The surface covered by this nanobody was mostly loops, bordered by strand and helix residues, on a bacterial acetyltransferase. All structures and changes in binding described here came from computation, not experiment.

Target sequence: MFLKDSSNGHLVEVLDTAALFDPSETHFEGRYNWGEDLPDPEPFAKAAMIFPSGEALPRCWLDTHYRDDELRR

Starting nanobody: QVQLVESGGGLVQPGGSLRLSCAASGSDSRFIQMGWYRQAPGEQRESVASMLYDGKPWYADSVKGRFTISRDNAKNTVALQMNSLKPEDTAVYYCHAVESYGDFVRSYWGQGTQVTVSS

Backbone model:
């Protein structure tokens, strides 16, 4: 799975999808994808990531209270 | 429209301290996350510390034990207390805030404040 770092436009390989999908985690383990070189894994902030298409990440990956706003009337 | 305004940067000697502050204006929104990033010349912007709305912090390994993040949800402010500063902490520090917008998130960046630790 790949995301894009919005600050520089580089692709990031996701190495830990459990942390990525857990809204209580702000970071996930990944690495920049520079082709043949494989850098060491490092933490990446979800809030700085977008999809490779340029779309924003789902709120449910970052907000532990996502369903609370659905119940606001 | 949301604006993030940083303050507290400057020149400090190694071993010194600085306190960065950032205030969000233009919205009464609940920010699900606020935090700090930094970028040294020729390097990628890296996450330094972040804090969820409920107060759960995260720190990069390079700053653990030296930096402390805090936030005031009523004022939509976030601060970074930087102690035991080293020359490698020299960078532009950016405030970052995340709000929910429907099923998506919006993020905002400050203009940055320079921190210089000179030997």
């Amino acid at each position: 799975m790949f995301l894009k770092d919005s600050s520089n436009g580089h692709l990031v390989e996701v190495l830990d999808t459990a942390a990525l999908f857990d809204p209580s985690e702000t970071h996930f383990e990944g690495r920049y994808n520079w082709g043949e070189d494989l850098p060491d894994p490092e933490p990446f902030a979800k809030a700085a990531m977008i999809f490779p298409s340029g779309e924003a990440l789902p709120r449910c990956w970052l907000d532990t209270h996502y369903r609370d706003d659905e119940l606001r009337r | 429209q949301v604006q993030l305004v940083e303050s507290g940067g400057g020149l400090v000697q190694p071993g010194g301290s600085l306190r960065l502050s950032c205030a969000a204006s233009g919205s009464d929104s609940r920010f699900i996350q606020m935090g700090w990033y930094r970028q040294a010349p020729g390097e990628q912007r890296e996450s330094v510390a972040s804090m969820l709305y409920d107060g759960k912090p995260w720190y990069a390994d390079s700053v653990k034990g030296r930096f402390t993040i805090s936030r005031d949800n009523a004022k939509n402010t976030v601060a970074l207390q930087m102690n035991s500063l080293k020359p490698e902490d020299t960078a532009v520090y950016y405030c970052h805030a995340v709000e929910s917008y429907g099923d998506f998130v919006r993020s905002y960046w400050g203009q940055g404040t320079q921190v210089t630790v000179s030997s």

Numbering runs sequentially along each chain, without an antibody scheme. Each candidate was made from the template, the best design up to that point.

## Candidate 1: S50T and E99D

The binder's Ser50, in CDR2, grazed target Thr26 and His27, while Glu99 in CDR3 had no stable partner. With S50T and E99D, predicted binding improved, and this became the template. Thr50 rested against target Thr26, plausibly through its added methyl group, and Asp99 remained free. Some contacts elsewhere disappeared, but CDR3 gained hydrogen bonds to the target backbone at Ala47 and Leu57. Either edit could have been responsible.

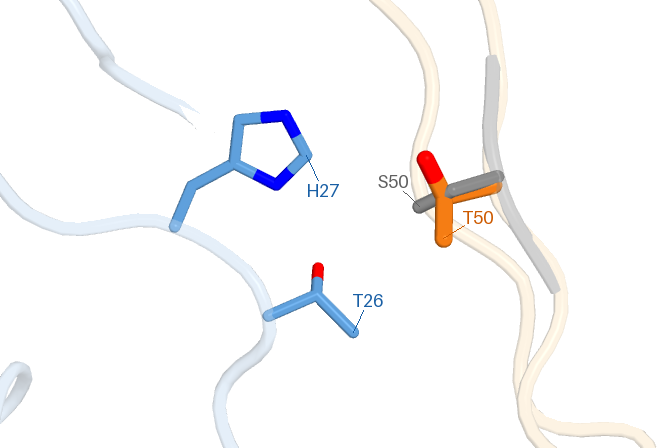
S50T beside target Thr26 and His27, with the old side chain gray, the new one orange and target residues blue. Here and below, any dashes link polar atoms that lie close in one sampled model; the text goes by what most predictions agree on, which may be fewer bonds.

## Candidate 2: I32Y and S107N

I32Y enlarged a CDR1 residue touching target Asp63, and S107N replaced a CDR3 serine hydrogen-bonded to the backbone of target Ala47. The candidate underperformed in silico. Asn107 kept that bond and Tyr32 formed others with target Arg59 and Asp63, but binder Arg30 lost its salt bridge to Asp63, perhaps a poor trade.

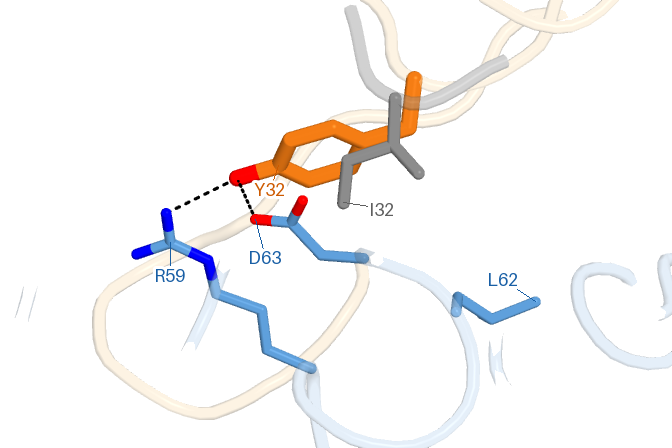
I32Y near target Arg59, Leu62 and Asp63.

## Candidate 3: T50H and W58H

T50H and W58H put histidines in CDR2, where Thr50 had met target Thr26 and Trp58 had covered target His27 and Pro43. Predicted binding was far weaker. The nanobody could not be placed reliably, so no contacts explained the drop, though losing tryptophan's broad ring may have contributed.

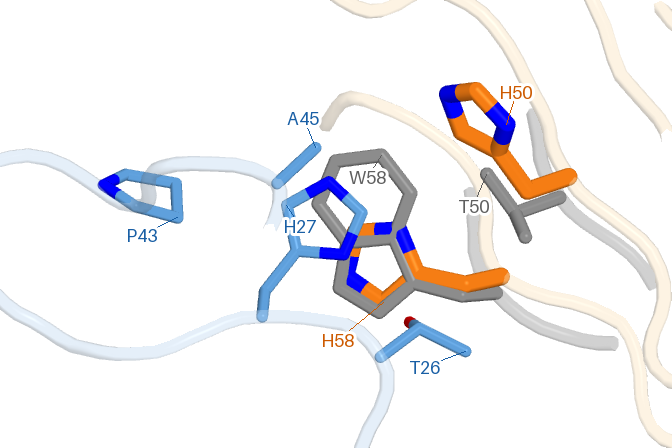
W58H and T50H with target Thr26, His27, Pro43 and Ala45.

## Candidate 4: I32L and T50L

I32L and T50L changed the residues lying against target Asp63 and Thr26, respectively. Predicted binding was essentially unchanged, and the template stayed. Leu32 still touched Asp63, while Leu50 leaned on target His27, possibly offsetting contacts lost by binder Ser47, Lys56 and Trp58.

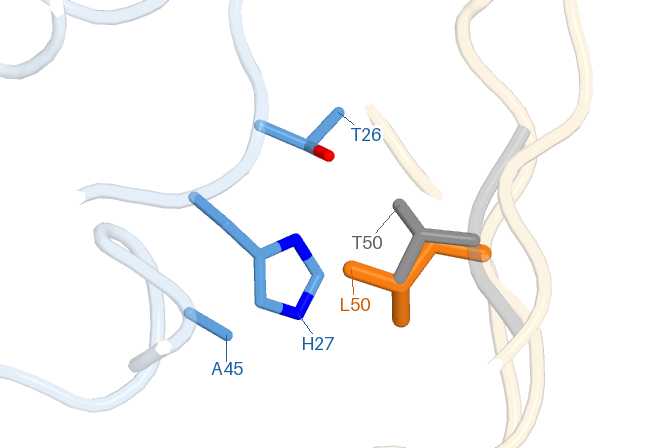
T50L beside target Thr26, His27 and Ala45.

## Candidate 5: R30I and Q33P

In CDR1, R30I removed the arginine paired with target Asp63, and Q33P replaced a glutamine that skimmed target Thr26, Ala47 and Leu62. By the model, this candidate was much less likely to bind, and its position was uncertain. Isoleucine cannot form a salt bridge and proline restricts the backbone, so either could have hurt.

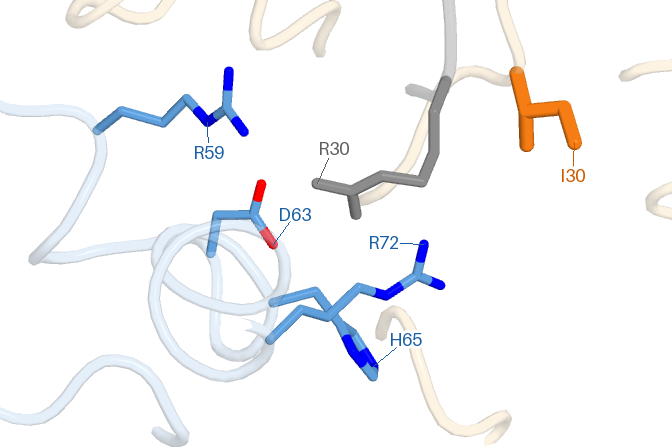
R30I near target Arg59, Asp63, His65 and Arg72.

## Candidate 6: S107Q

S107Q alone lengthened the side chain bonded to the backbone of target Ala47. Predicted binding was stronger, and the edit was carried forward. Gln107 kept that bond, added hydrogen bonds to target Ser6 and the Met49 backbone, and nestled against Ala47 and Ala48. Glutamine's length probably let it reach partners that serine and asparagine had missed.

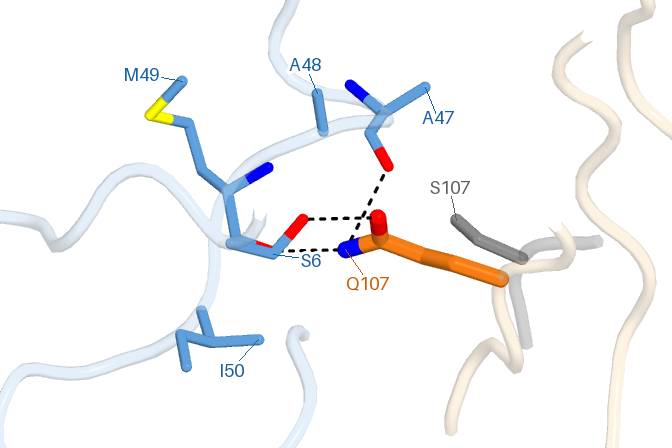
S107Q among target Ser6, Ala47, Ala48 and Met49.

## Candidate 7: Q33L and H96Y

Before Q33L and H96Y, binder Gln33 touched target Ala47, and His96 in CDR3 touched both Ala47 and Ala48. The pair was predicted to impair binding severely. Both new residues met Ala47, but Tyr96 missed Ala48, and binder Gln44 left target Tyr32. These modest changes did not explain so large a drop.

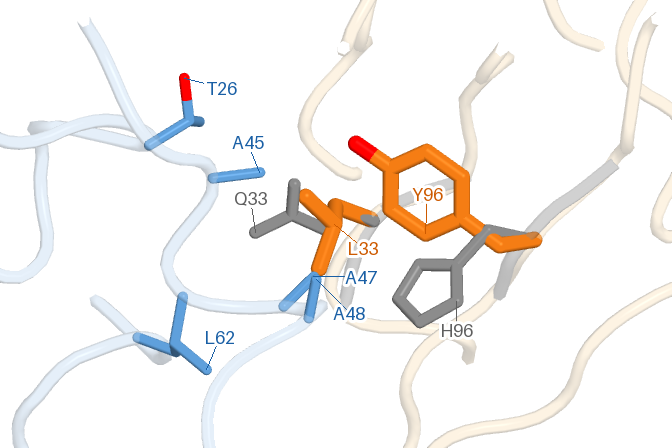
Q33L and H96Y with target Thr26, Ala47, Ala48 and Leu62.

## Candidate 8: G102P and F104L

G102P and F104L altered CDR3, where Gly102 brushed target Arg59 and Phe104 lay on target Ala56. Predicted binding was sharply reduced. Neither replacement held a contact, and binder Val105 stopped packing against target Leu57. Proline may have distorted the loop, or leucine may have been too small to replace the ring.

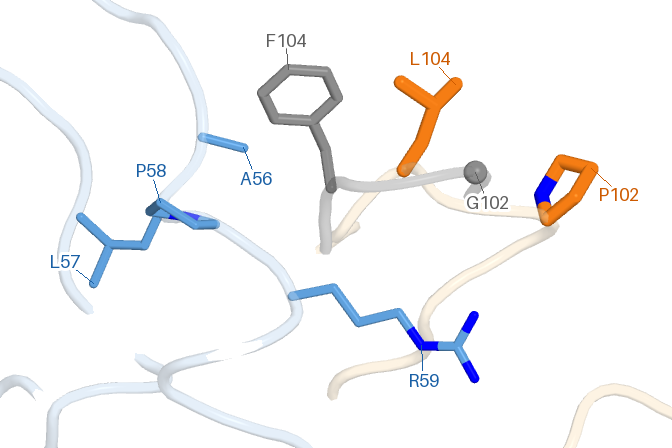
F104L and G102P along target Ala56 to Arg59.

## Candidate 9: Q33D and L52I

Q33D introduced a charge where glutamine touched target Ala47, and L52I reshaped a CDR2 residue resting on target Thr26. The candidate outperformed the template in silico and replaced it. Asp33 still met Ala47, Ile52 only grazed Thr26, and binder Val105 left target Leu62. Binder Asp54 gained a hydrogen bond to target His65, suggesting an indirect benefit from one or both edits.

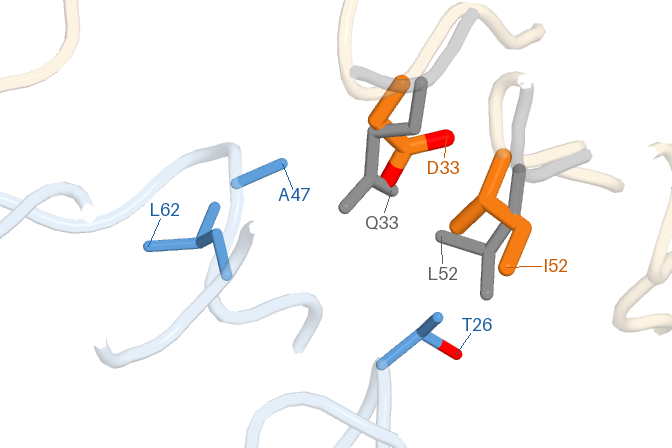
Q33D and L52I with target Thr26, Ala47 and Leu62.

## Candidate 10: D54E and V98T

D54E extended the CDR2 aspartate bonded to target His65, while V98T added a hydroxyl where CDR3 touched target Ala47. Predicted binding was weaker, although Glu54 bonded to both target Thr64 and His65 and Thr98 stayed on Ala47. A polar group against alanine, or glutamate's greater flexibility, may have outweighed the added bond.

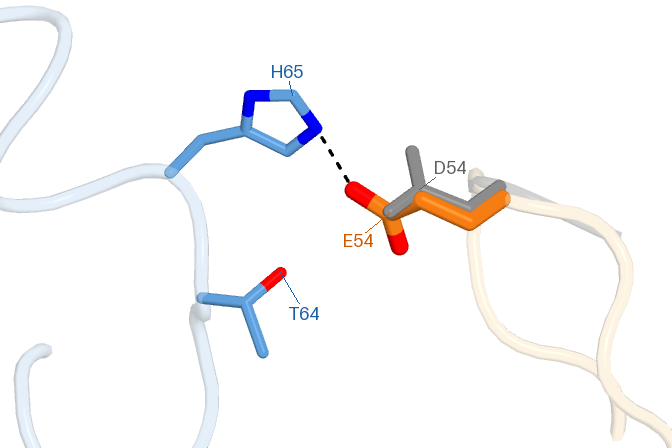
D54E beside target Thr64 and His65.

## Candidate 11: V105W

V105W replaced a CDR3 valine that sat against target Leu57 and Arg59 and shared a backbone hydrogen bond with Leu57. This single edit greatly reduced predicted binding. Trp105 spread over more of the target, including Lys46, Trp61 and Leu62, but the backbone bond was gone. Its bulk probably pushed the backbones out of alignment.

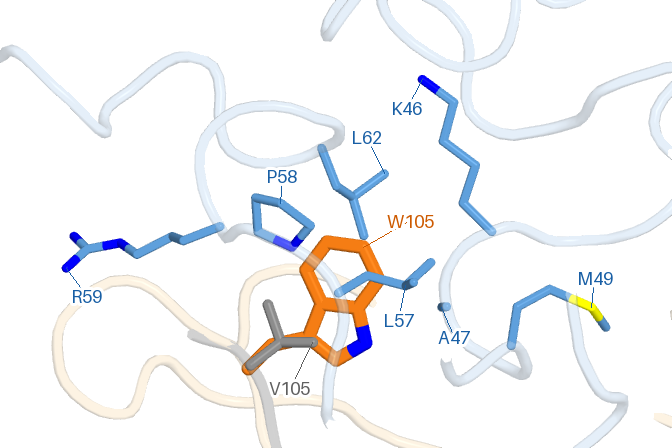
V105W among target Lys46, Ala47, Leu57, Arg59 and Leu62.

## Candidate 12: S100D and D103P

S100D and D103P changed CDR3 around target Arg59, which Ser100 touched and Asp103 held backbone to backbone. Asp103 also hydrogen-bonded to target Tyr66. In silico, the candidate underperformed badly. Pro103 kept the backbone bond but lost Tyr66, while Asp100 formed a salt bridge with Arg59 close to target Asp69. Repulsion between the acids or the lost tyrosine contact may have dominated.

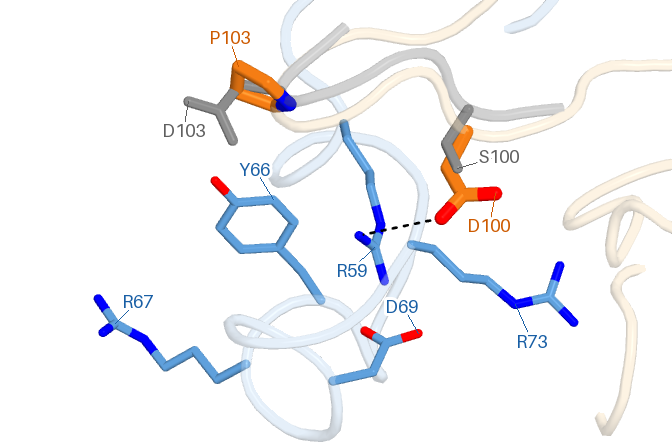
D103P and S100D near target Arg59, Tyr66 and Asp69.

## Candidate 13: R30S and I32V

R30S shortened the salt-bridge partner of target Asp63, and I32V trimmed a residue touching target Leu62 and Asp63. Predicted binding was reduced. Val32 retained those contacts, whereas Ser30 found no lasting partner, making the missing salt bridge the likelier cause.

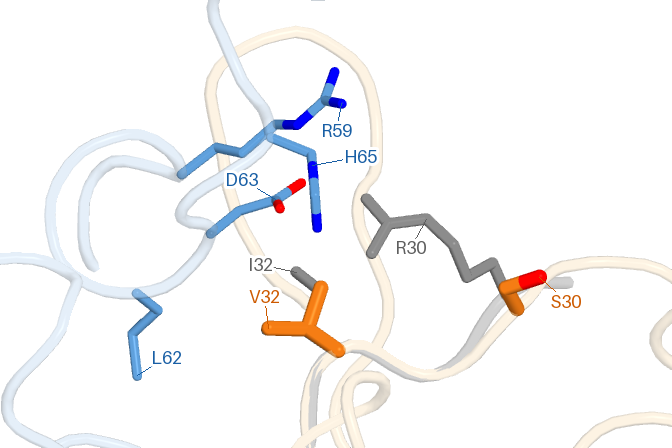
I32V and R30S with target Arg59, Leu62, Asp63 and His65.

## Candidate 14: T50D and F104V

T50D charged a position that by then only skimmed target Thr26 and His27, and F104V removed the ring from target Ala56. Binding was predicted to be much weaker. Asp50 stayed marginal, Val104 held no contact, and CDR3 lost its backbone bonds to target Leu57 and Arg59. Phe104 may have braced that pairing, though its effect was not isolated.

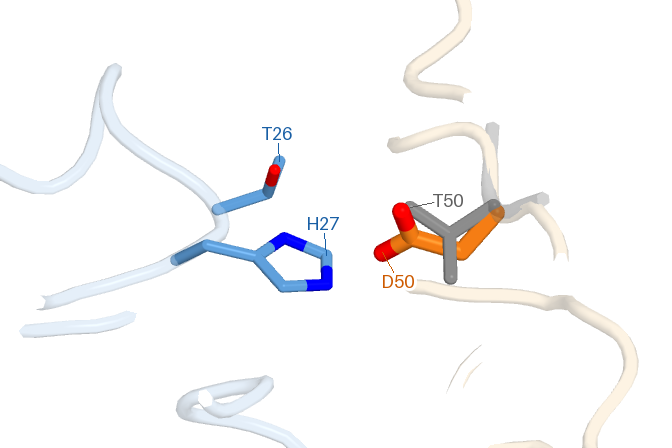
T50D beside target Thr26 and His27.

## Candidate 15: T50I and V98I

T50I and V98I enlarged the threonine near target Thr26 and the valine against target Ala47. The model rated binding far less likely and gave no dependable arrangement. Since leucine had been tolerated at binder position 50, crowding at 98 was plausible, although isoleucine's different branching at 50 could also have mattered.

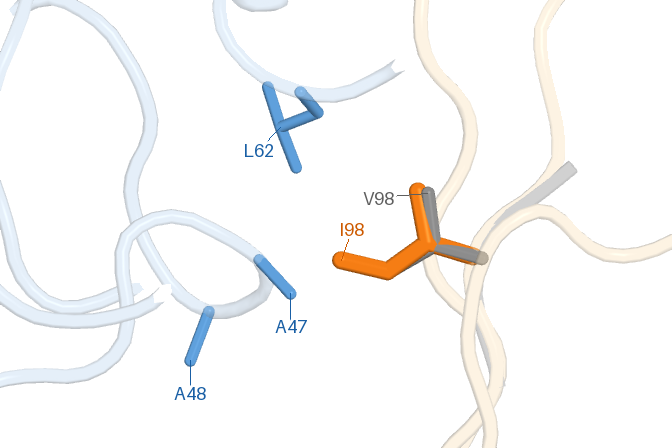
V98I, laid onto the template's pose, near target Ala47, Ala48 and Leu62.

## Candidate 16: W58Y and F104D

W58Y shrank the ring covering target His27 and Pro43, while F104D substituted an acid for the ring on target Ala56. Predicted binding fell steeply, with no trustworthy complex to inspect. Both edits removed nonpolar surface, a possible cause.

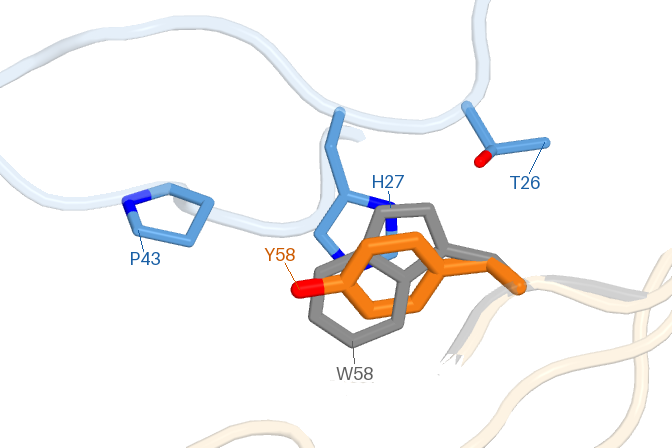
W58Y, laid onto the template's pose, near target Thr26, His27 and Pro43.

## Candidate 17: R30H and Q107N

R30H replaced the arginine paired with target Asp63, and Q107N shortened the glutamine linking target Ser6, Ala47 and Met49. Together they were predicted to impair binding greatly, and the binder's placement was unresolved. Both shorter side chains may have fallen short of their partners.

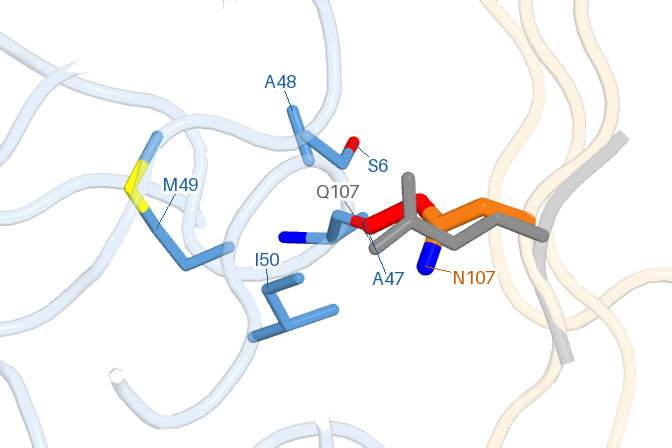
Q107N among target Ser6, Ala47, Ala48 and Met49.

## Candidate 18: W58Q and V105I

W58Q took the ring off target His27 and Pro43, and V105I enlarged the valine against target Leu57 and Arg59. This candidate underperformed by a wide margin in silico. Ile105 preserved valine's contacts, but Gln58 hardly reached the target, and binder framework residues Tyr37 and Gln44 lost packing. Removing tryptophan was therefore the more probable cause.

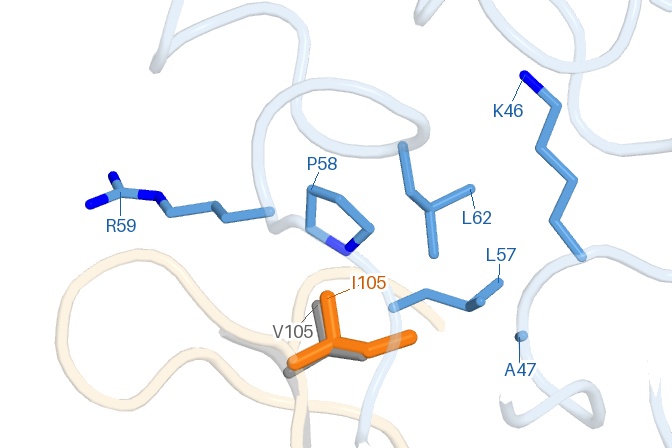
V105I among target Leu57, Pro58, Arg59 and Leu62.

## What the predictions favored

Candidate 9 was the best design, carrying Q33D, S50T, L52I, E99D and S107Q. Its predicted binding was far stronger than the starting nanobody's, and its interface was modelled with confidence.

Final sequence: QVQLVESGGGLVQPGGSLRLSCAASGSDSRFIDMGWYRQAPGEQRESVATMIYDGKPWYADSVKGRFTISRDNAKNTVALQMNSLKPEDTAVYYCHAVDSYGDFVRQYWGQGTQVTVSS

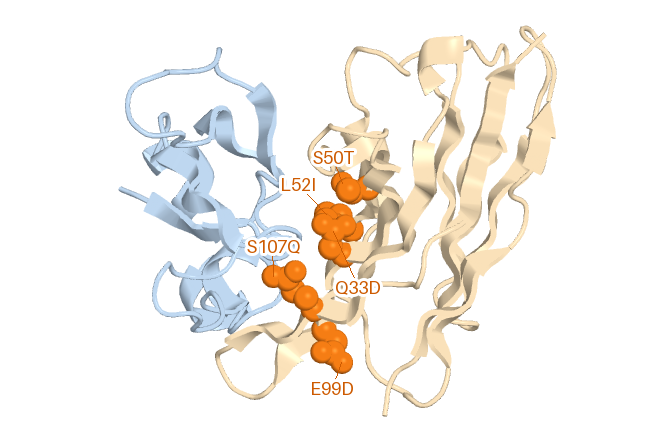
The final complex, with the target pale blue, the binder pale orange and side chains that differ from the start as orange spheres.

The predictions favored a CDR3 whose backbone paired with target Arg59 and Leu57 through binder Asp103 and a compact Val105, with aromatic Phe104 between them. Position 107 suited a long, neutral hydrogen-bonding side chain, and glutamine there was the only gain traced to a single edit. Elsewhere on the binder, they favored positively charged Arg30 opposite target Asp63, broad Trp58 over target His27 and Pro43, short acidic Asp54 at target His65, and His96 and small nonpolar Val98 against target Ala47. Most of these preferences were inferred from paired edits.

The changes to avoid were great bulk at binder position 105 and, less certainly, prolines in the contacting loops, loss of Arg30, and smaller replacements for Trp58 or Phe104. Extra contacts did not improve predicted binding when they cost the backbone pairing or the Arg30 salt bridge.